Tuning a nanobody against an mRNA interferase

The target is an mRNA interferase from Bacillota, or possibly one domain of it: MIENIVRGEIYIADLDPCIGSEQGGIRPVVIIQNNTGNRFSTTTIVAPITTKLGKAYLPTHLVINKRTGIYKKSMILLEQIRIIDKSRLLEKLSILEDQEIDLMDRSLRISVGLN

The starting binder is a nanobody of 126 residues: QVQLQESGGGLVQAGGSLTLSCAVSGLTLSYYDMGWFRQAPGKEREFVAAIIGKTGSTYYTDSVKGRFTISRDNAKNTVFLQMNSLKPEDTAVYYCAAEYSRSVAGPLYEEDVLYWGQGTQVTVSS

In silico complex, binder last:
């Protein structure tokens, strides 16, 4: 089991099984849960990351550039947040920059209807 | 840090066989869909075969189905393409490719590939 996860870290995760339009497969996710929860819970909260930058334009989408572990420009889907058991986390890939975390926070407020 | 290295290409007579290997470093094979593409001179690179990392299921383009077999050895972190009954139209540079693993078997798409190998030449003479 992966331990010591931190908000803003990016992991490859197994999102199966899923139902209907839920995101499935093995894919990158970003940790969005607060770090007290990350330390003491068996679960965490994540958002999926896609390399498909198509025409879907939502204020809950955050584009991130290439970095170590993420070798294509990608998009975080903050409207598709999900609780997962930590055992679904397979391997750490990367981490967000501080300014990206600030942008993520803005998108999360929109996603869950907070001002 | 991630490297895909093909080997096993060469010159072979029509009707013959070759086995291509792709040695993988920096990836855990079961987390990725692995596949082979090929590019003949003057043509676009086309999908050949895939093996789904999570399930081990395989998928082939129609022109190679029944003749080619993709397989892997997770302990050696190596992917294979067994090519039998080779035809001159199989002549191409063959590329190993990797993308994040999916739930359902299907072709790999060039725009989704994360990592490419350098290629190995296969030439089939008539």
């Amino acid at each position: 089991m992966i331990e010591n996860i931190v908000r803003g870290e990016i992991y490859i995760a197994d999102l199966d099984p899923c139902i209907g339009s839920e995101q499935g497969g093995i894919r990158p996710v970003v940790i969005i849960q607060n770090n007290t929860g990350n330390r003491f819970s068996t679960t965490t909260i994540v958002a999926p990351i896609t390399t498909k930058l198509g025409k879907a334009y939502l204020p809950t989408h955050l584009v991130i550039n290439k970095r170590t572990g993420i070798y294509k420009k990608s998009m975080i889907l903050l409207e598709q947040i999900r609780i997962i058991d930590k055992s679904r986390l397979l391997e750490k890939l990367s981490i967000l920059e501080d300014q990206e975390i600030d942008l993520m926070d803005r998108s999360l407020r929109i996603s869950v209807g907070l001002n | 840090q991630v490297q895909l290295q093909e080997s096993g290409g060469g010159l072979v007579q029509a009707g013959g066989s070759l086995t291509l290997s792709c040695a993988v470093s920096g990836l855990t094979l079961s987390y990725y869909d692995m596949g082979w593409f090929r590019q003949a001179p003057g043509k676009e690179r086309e999908f050949v075969a895939a093996i789904i990392g999570k399930t081990g299921s395989t998928y082939y383009t129609d022109s190679v189905k029944g003749r080619f077999t993709i397989s892997r050895d997770n302990a050696k972190n190596t992917v294979f393409l067994q090519m039998n009954s080779l035809k001159p139209e199989d002549t191409a540079v063959y590329y190993c490719a990797a993308e994040y693993s999916r739930s359902v078997a299907g072709p790999l798409y060039e725009e989704d590939v994360l990592y490419w190998g350098q290629g190995t030449q296969v030439t089939v003479s008539s």

The site combines target strand residues I12, D14, I26, R27, P28, L90 and E91 with loop residues that include D16, G25, K52, G69, Y71 and K72. Numbering runs sequentially along each chain and follows no antibody scheme. Every structure and outcome here is computed, and none is measured in a laboratory.

Each design is made from the best one so far, called the parent sequence, and compared with it. Substitutions are carried forward only when they improve the prediction.

Consider Y31→N in the binder's CDR1. Does it raise, lower or preserve binding?

Result: It lowers predicted binding sharply. Y31 rests against target I12, L90 and E91, whereas with asparagine the nanobody cannot be placed reliably on the target. A small polar amide is probably a poor replacement for an aromatic ring on this largely nonpolar patch.

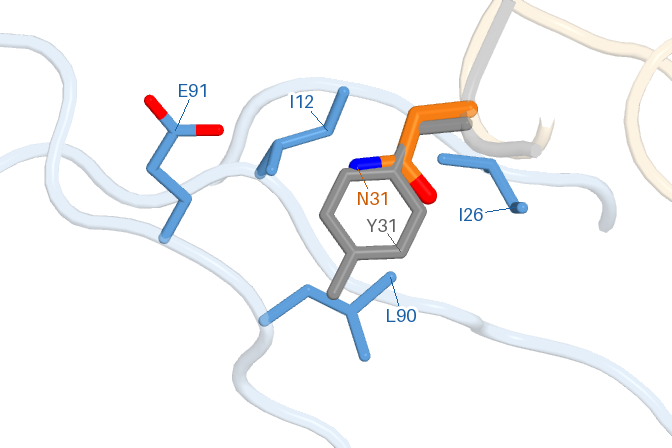
Y31→N is shown with the old side chain in gray, the new one in orange, and target I12, I26, L90 and E91 in blue. Dashes in these pictures mark polar contacts in a single prediction; the text goes by what most predictions agree on, which may be fewer bonds.

Is V113→I, in the binder's CDR3, deleterious to binding?

Result: No, it is predicted to be neutral. Valine and isoleucine both make a backbone hydrogen bond to target K72, and the extra carbon appears to add nothing.

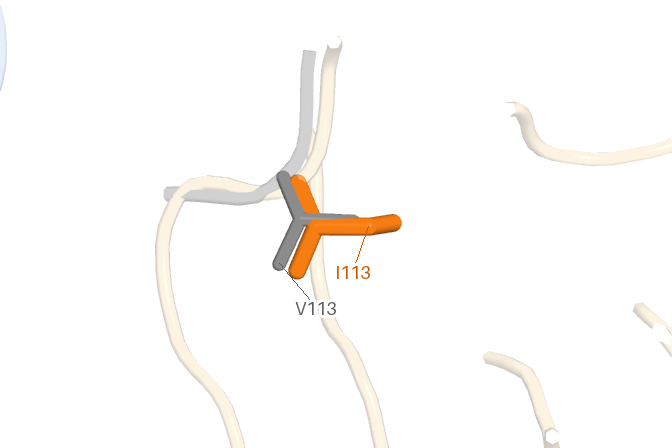
V113→I is shown with no target residue near enough to draw.

Claim: a design with E99→D in CDR3 binds about as well as the parent sequence. True or false?

Result: True, the two are modelled to bind about equally. Neither acid keeps a steady contact with the target, which may be why shortening the side chain matters little.

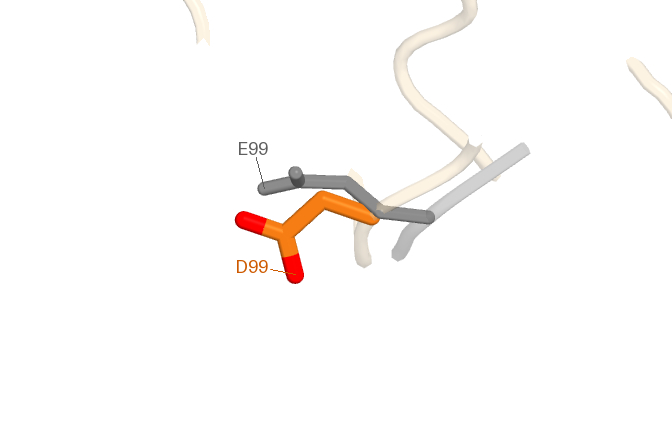
E99→D is shown without any nearby target residue.

Does Y100→V, in the binder's CDR3, weaken or strengthen the association?

Result: It greatly weakens the predicted association. The tyrosine lies against target I12 and P28, and the valine design has no dependable binding arrangement. Valine is hydrophobic, but it is probably too short to cover the surface that the ring reaches.

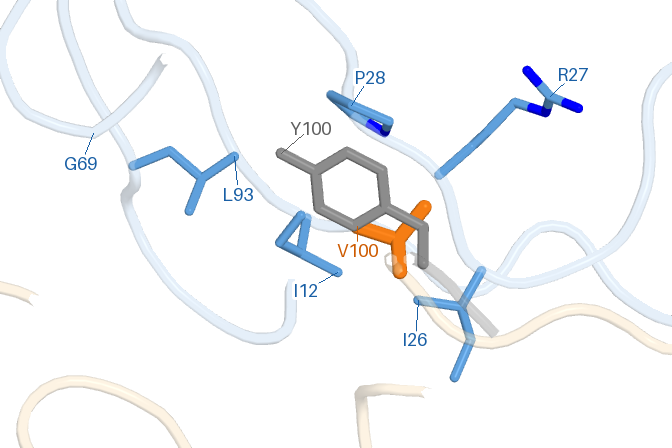
Y100→V is shown with target I12, I26, R27, P28, G69 and L93.

Does binding rise after V113→A in CDR3?

Result: No, predicted binding stays flat. The backbone hydrogen bond to target K72 gives way to a glancing contact. Taken with the isoleucine design, this suggests that side-chain size matters little here.

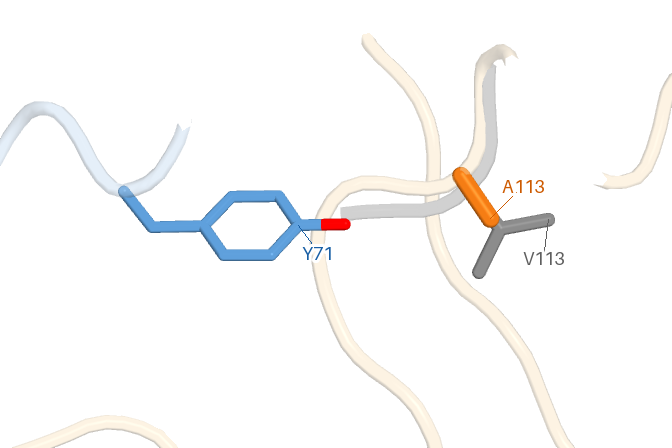
V113→A is shown with target Y71.

Consider E111→R, a charge reversal in CDR3. Does it raise, lower or preserve binding?

Result: It preserves predicted binding. Arginine keeps the backbone hydrogen bond that glutamate makes to target K72, an interaction that need not depend on side-chain charge. The neighboring salt bridge between binder D112 and target K52 disappears, with no evident net cost.

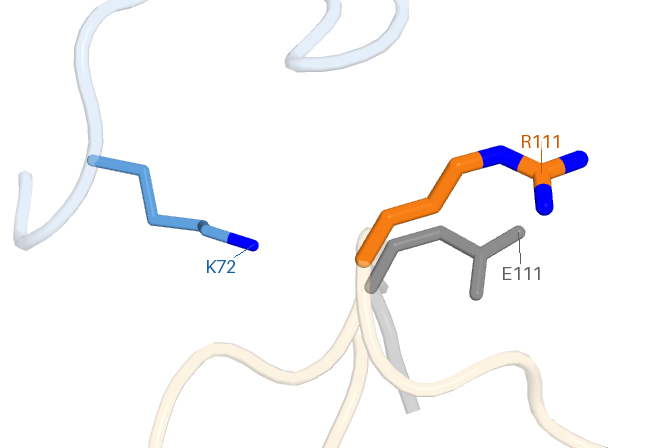
E111→R is shown with target K72.

Is K54→N, in the binder's CDR2, deleterious?

Result: Yes, it is predicted to be deleterious. Lysine forms salt bridges with target D14 and D16 while leaning on I26. Asparagine retains the I26 contact and hydrogen bonds to D16, but a neutral amide probably complements this acidic spot less well than a positive charge does.

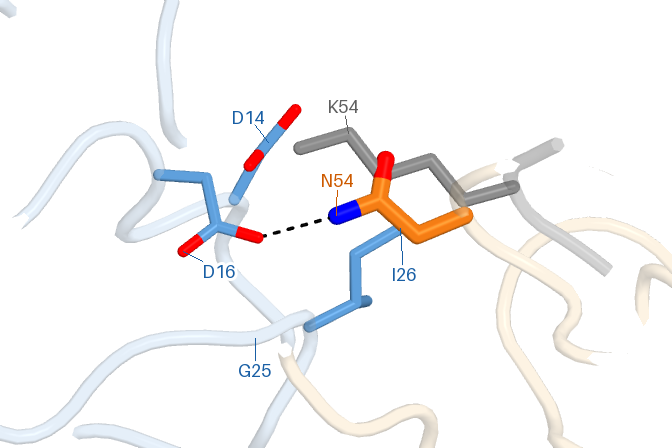
K54→N is shown with target D14, D16, G25 and I26.

Claim: S101→T in CDR3 leaves binding about where it is. True or false?

Result: False; the design is predicted to bind far worse. S101 sits against target I26, and their backbones share a hydrogen bond. With threonine, no convincing placement of the binder emerges. Its added methyl group may crowd this close approach or disturb the backbone shape, so even a conservative substitution can be costly.

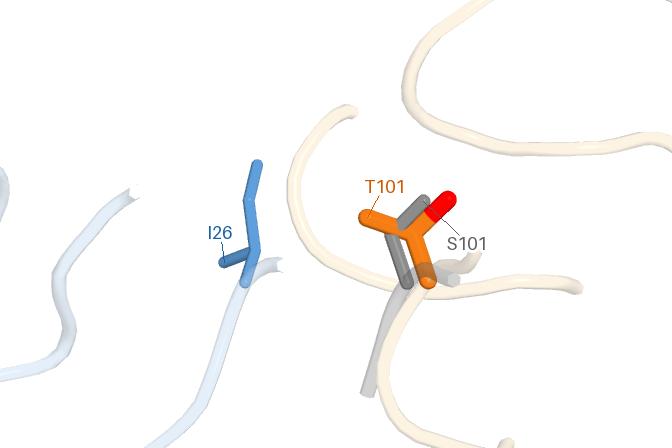
S101→T is shown with target I26.

Do Y100→F and Y109→K, made together in CDR3, weaken or strengthen the association?

Result: They do neither in the prediction. Phenylalanine covers target I12 and P28 as tyrosine does, and binder position 109 has no lasting target contact before or after. Although the substitutions are not tested separately, the contrast with valine suggests that the ring at 100 matters more than its hydroxyl.

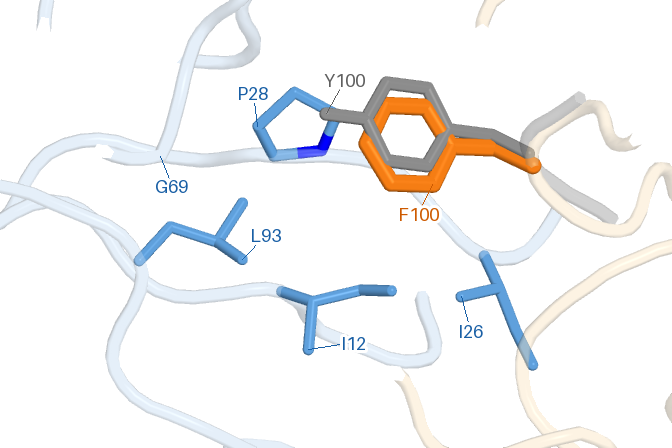
Y100→F is shown with target I12, I26, P28, G69 and L93.

Does binding rise after the paired CDR3 substitutions G106→T and Y115→N?

Result: Yes, predicted binding rises, and this design becomes the parent sequence. Position 106 has no stable target contact as either residue. Y115 lies against target Y71, while N115 only grazes it, and binder framework residue V2 now settles against Y71. Binder K54 also loses its salt bridge to target D16.

Removing the large ring may make room for V2, or replacing flexible glycine may steady the loop. Because the substitutions arrive together, neither can be given the credit.

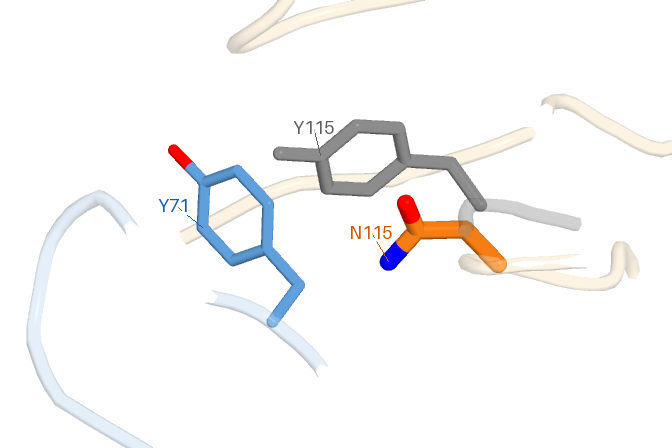
Y115→N is shown with target Y71.

Consider A105→D in CDR3. Does it raise, lower or preserve binding?

Result: It preserves computed binding, so the parent sequence keeps alanine. Neither residue engages the target consistently. The salt bridge from binder K54 to target D16 returns without a clear benefit, which suggests that this particular bridge is dispensable.

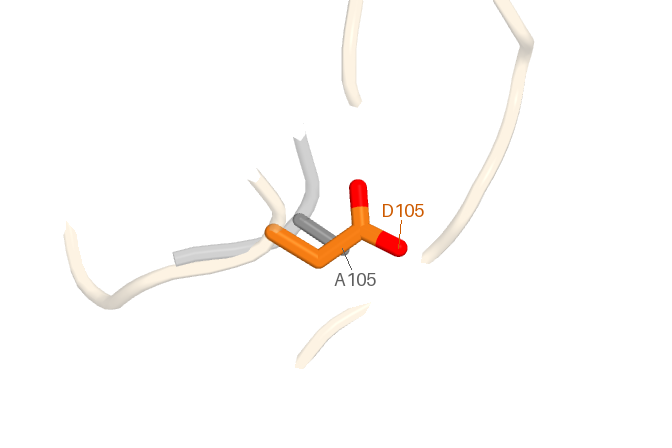
A105→D is shown with no target residue in drawing range.

Is I52→N, in the binder's CDR2, deleterious?

Result: No, it is predicted to be advantageous, and it joins G106→T and Y115→N in the parent sequence. Neither isoleucine nor asparagine holds a target contact, but binder S103 gains a hydrogen bond to the backbone of target G25. The benefit may be indirect, with a change in CDR2 altering how CDR3 sits.

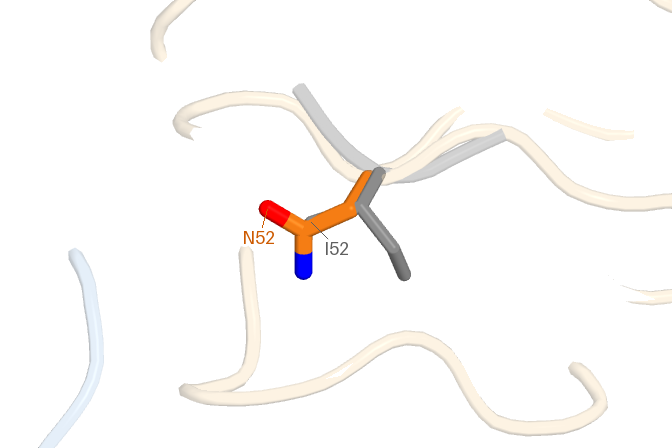
I52→N is shown without any neighboring target residue.

Claim: a design with D112→K in CDR3 and the parent sequence bind about equally. True or false?

Result: False; the design is expected to bind worse. Aspartate forms a salt bridge with target K52, whereas lysine merely brushes target K72. The E111→R design loses the same bridge without penalty, so the harm here may come partly from putting a positive charge near the target's lysines.

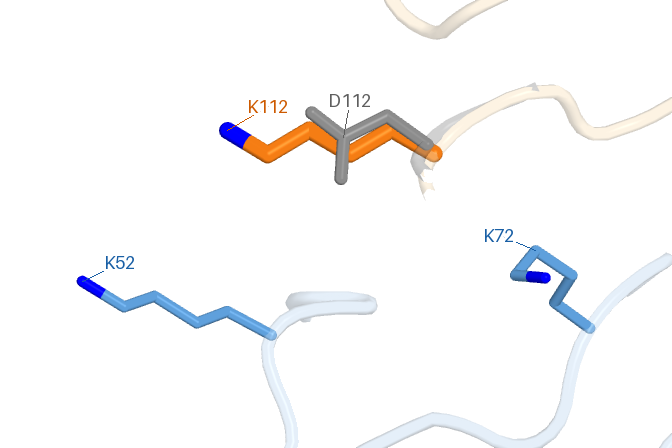
D112→K is shown with target K52 and K72.

Does V113→I weaken or strengthen the association when it is made in the current parent sequence?

Result: It does neither to the modelled association. In this background, both residues make only faint contact with target K72, again suggesting a tolerant position in CDR3.

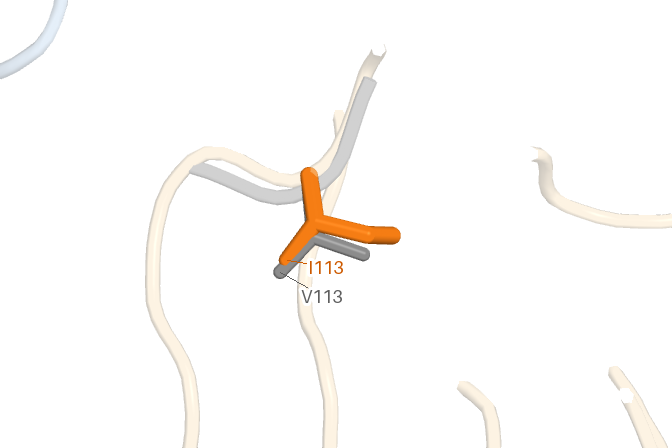
V113→I is shown with no target residue close enough to include.

Does binding rise after A105→D, now that the binder carries N52?

Result: Yes, predicted binding rises, and D105 enters the parent sequence. Position 105 still has no steady target contact, but contacts shift elsewhere. Binder L27 meets target Y71, binder Y31 reaches target I26, and binder Y100 hydrogen bonds to the backbone of target G69. Meanwhile, binder T28 loses a hydrogen bond to target E91, and binder Y32 leaves target I12.

The same substitution is neutral before I52→N, so its effect appears to depend on that change. The contacts do not reveal how the two positions are linked.

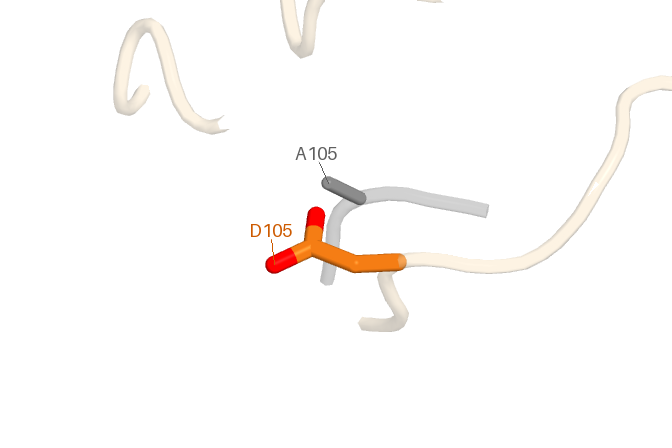
A105→D is shown without any nearby target residue.

Consider V104→T in CDR3. Does it raise, lower or preserve binding?

Result: It preserves predicted binding, and valine stays. The two side chains are similar in shape and neither keeps in contact with the target, so the added hydroxyl probably has little to act on.

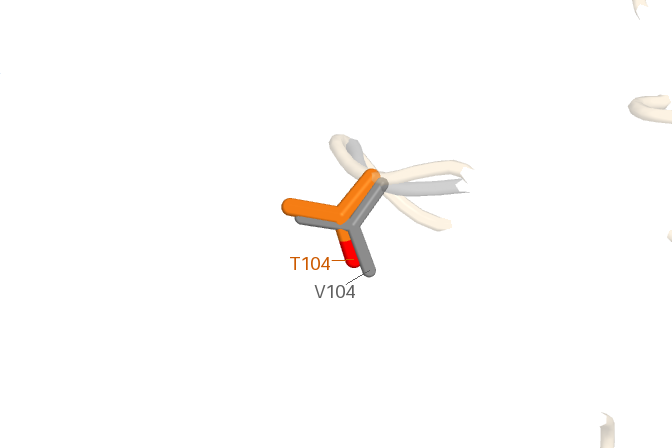
V104→T is shown with no target residue near enough to draw.

The best design overall carries I52→N, A105→D, G106→T and Y115→N. Its interface is modelled with confidence, and it is predicted to bind far better than the starting nanobody.

Its sequence is: QVQLQESGGGLVQAGGSLTLSCAVSGLTLSYYDMGWFRQAPGKEREFVAAINGKTGSTYYTDSVKGRFTISRDNAKNTVFLQMNSLKPEDTAVYYCAAEYSRSVDTPLYEEDVLNWGQGTQVTVSS

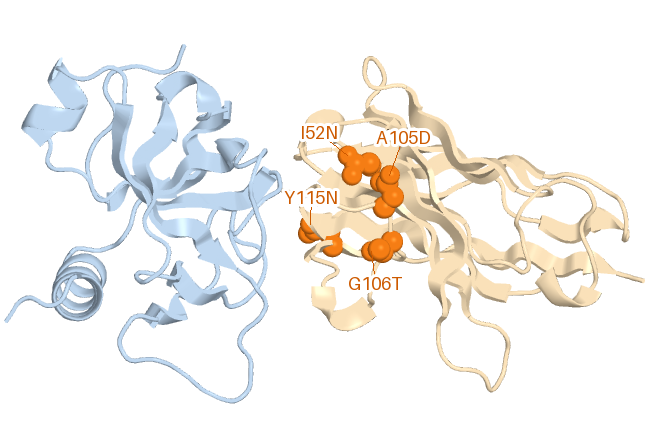
The whole final complex is shown with the target in pale blue, the binder in pale orange, and the side chains that differ from the start as orange spheres.

What does this target want from a binder? The predictions favor aromatic rings at binder positions 31 and 100, covering the nonpolar surface around target I12, I26, P28 and L90. They favor a small serine at 101, where the binder's backbone pairs with target I26. They also favor complementary charges, with binder K54 facing target D14 and binder D112 facing target K52.

Around this core, binder S103 hydrogen bonds to target D16 and G25. Binder V2, L27 and L114 gather around target Y71, while binder E111 and V113 make backbone hydrogen bonds to target K72 and tolerate the other side chains tried. The predicted gains come from residues with little or no direct contact: N52, D105 in the presence of N52, and T106 together with N115.

The substitutions to avoid, by these predictions, are those that trade the ring at 31 or 100 for a small side chain, add a branch at 101, remove the positive charge at 54, or reverse the negative charge at 112.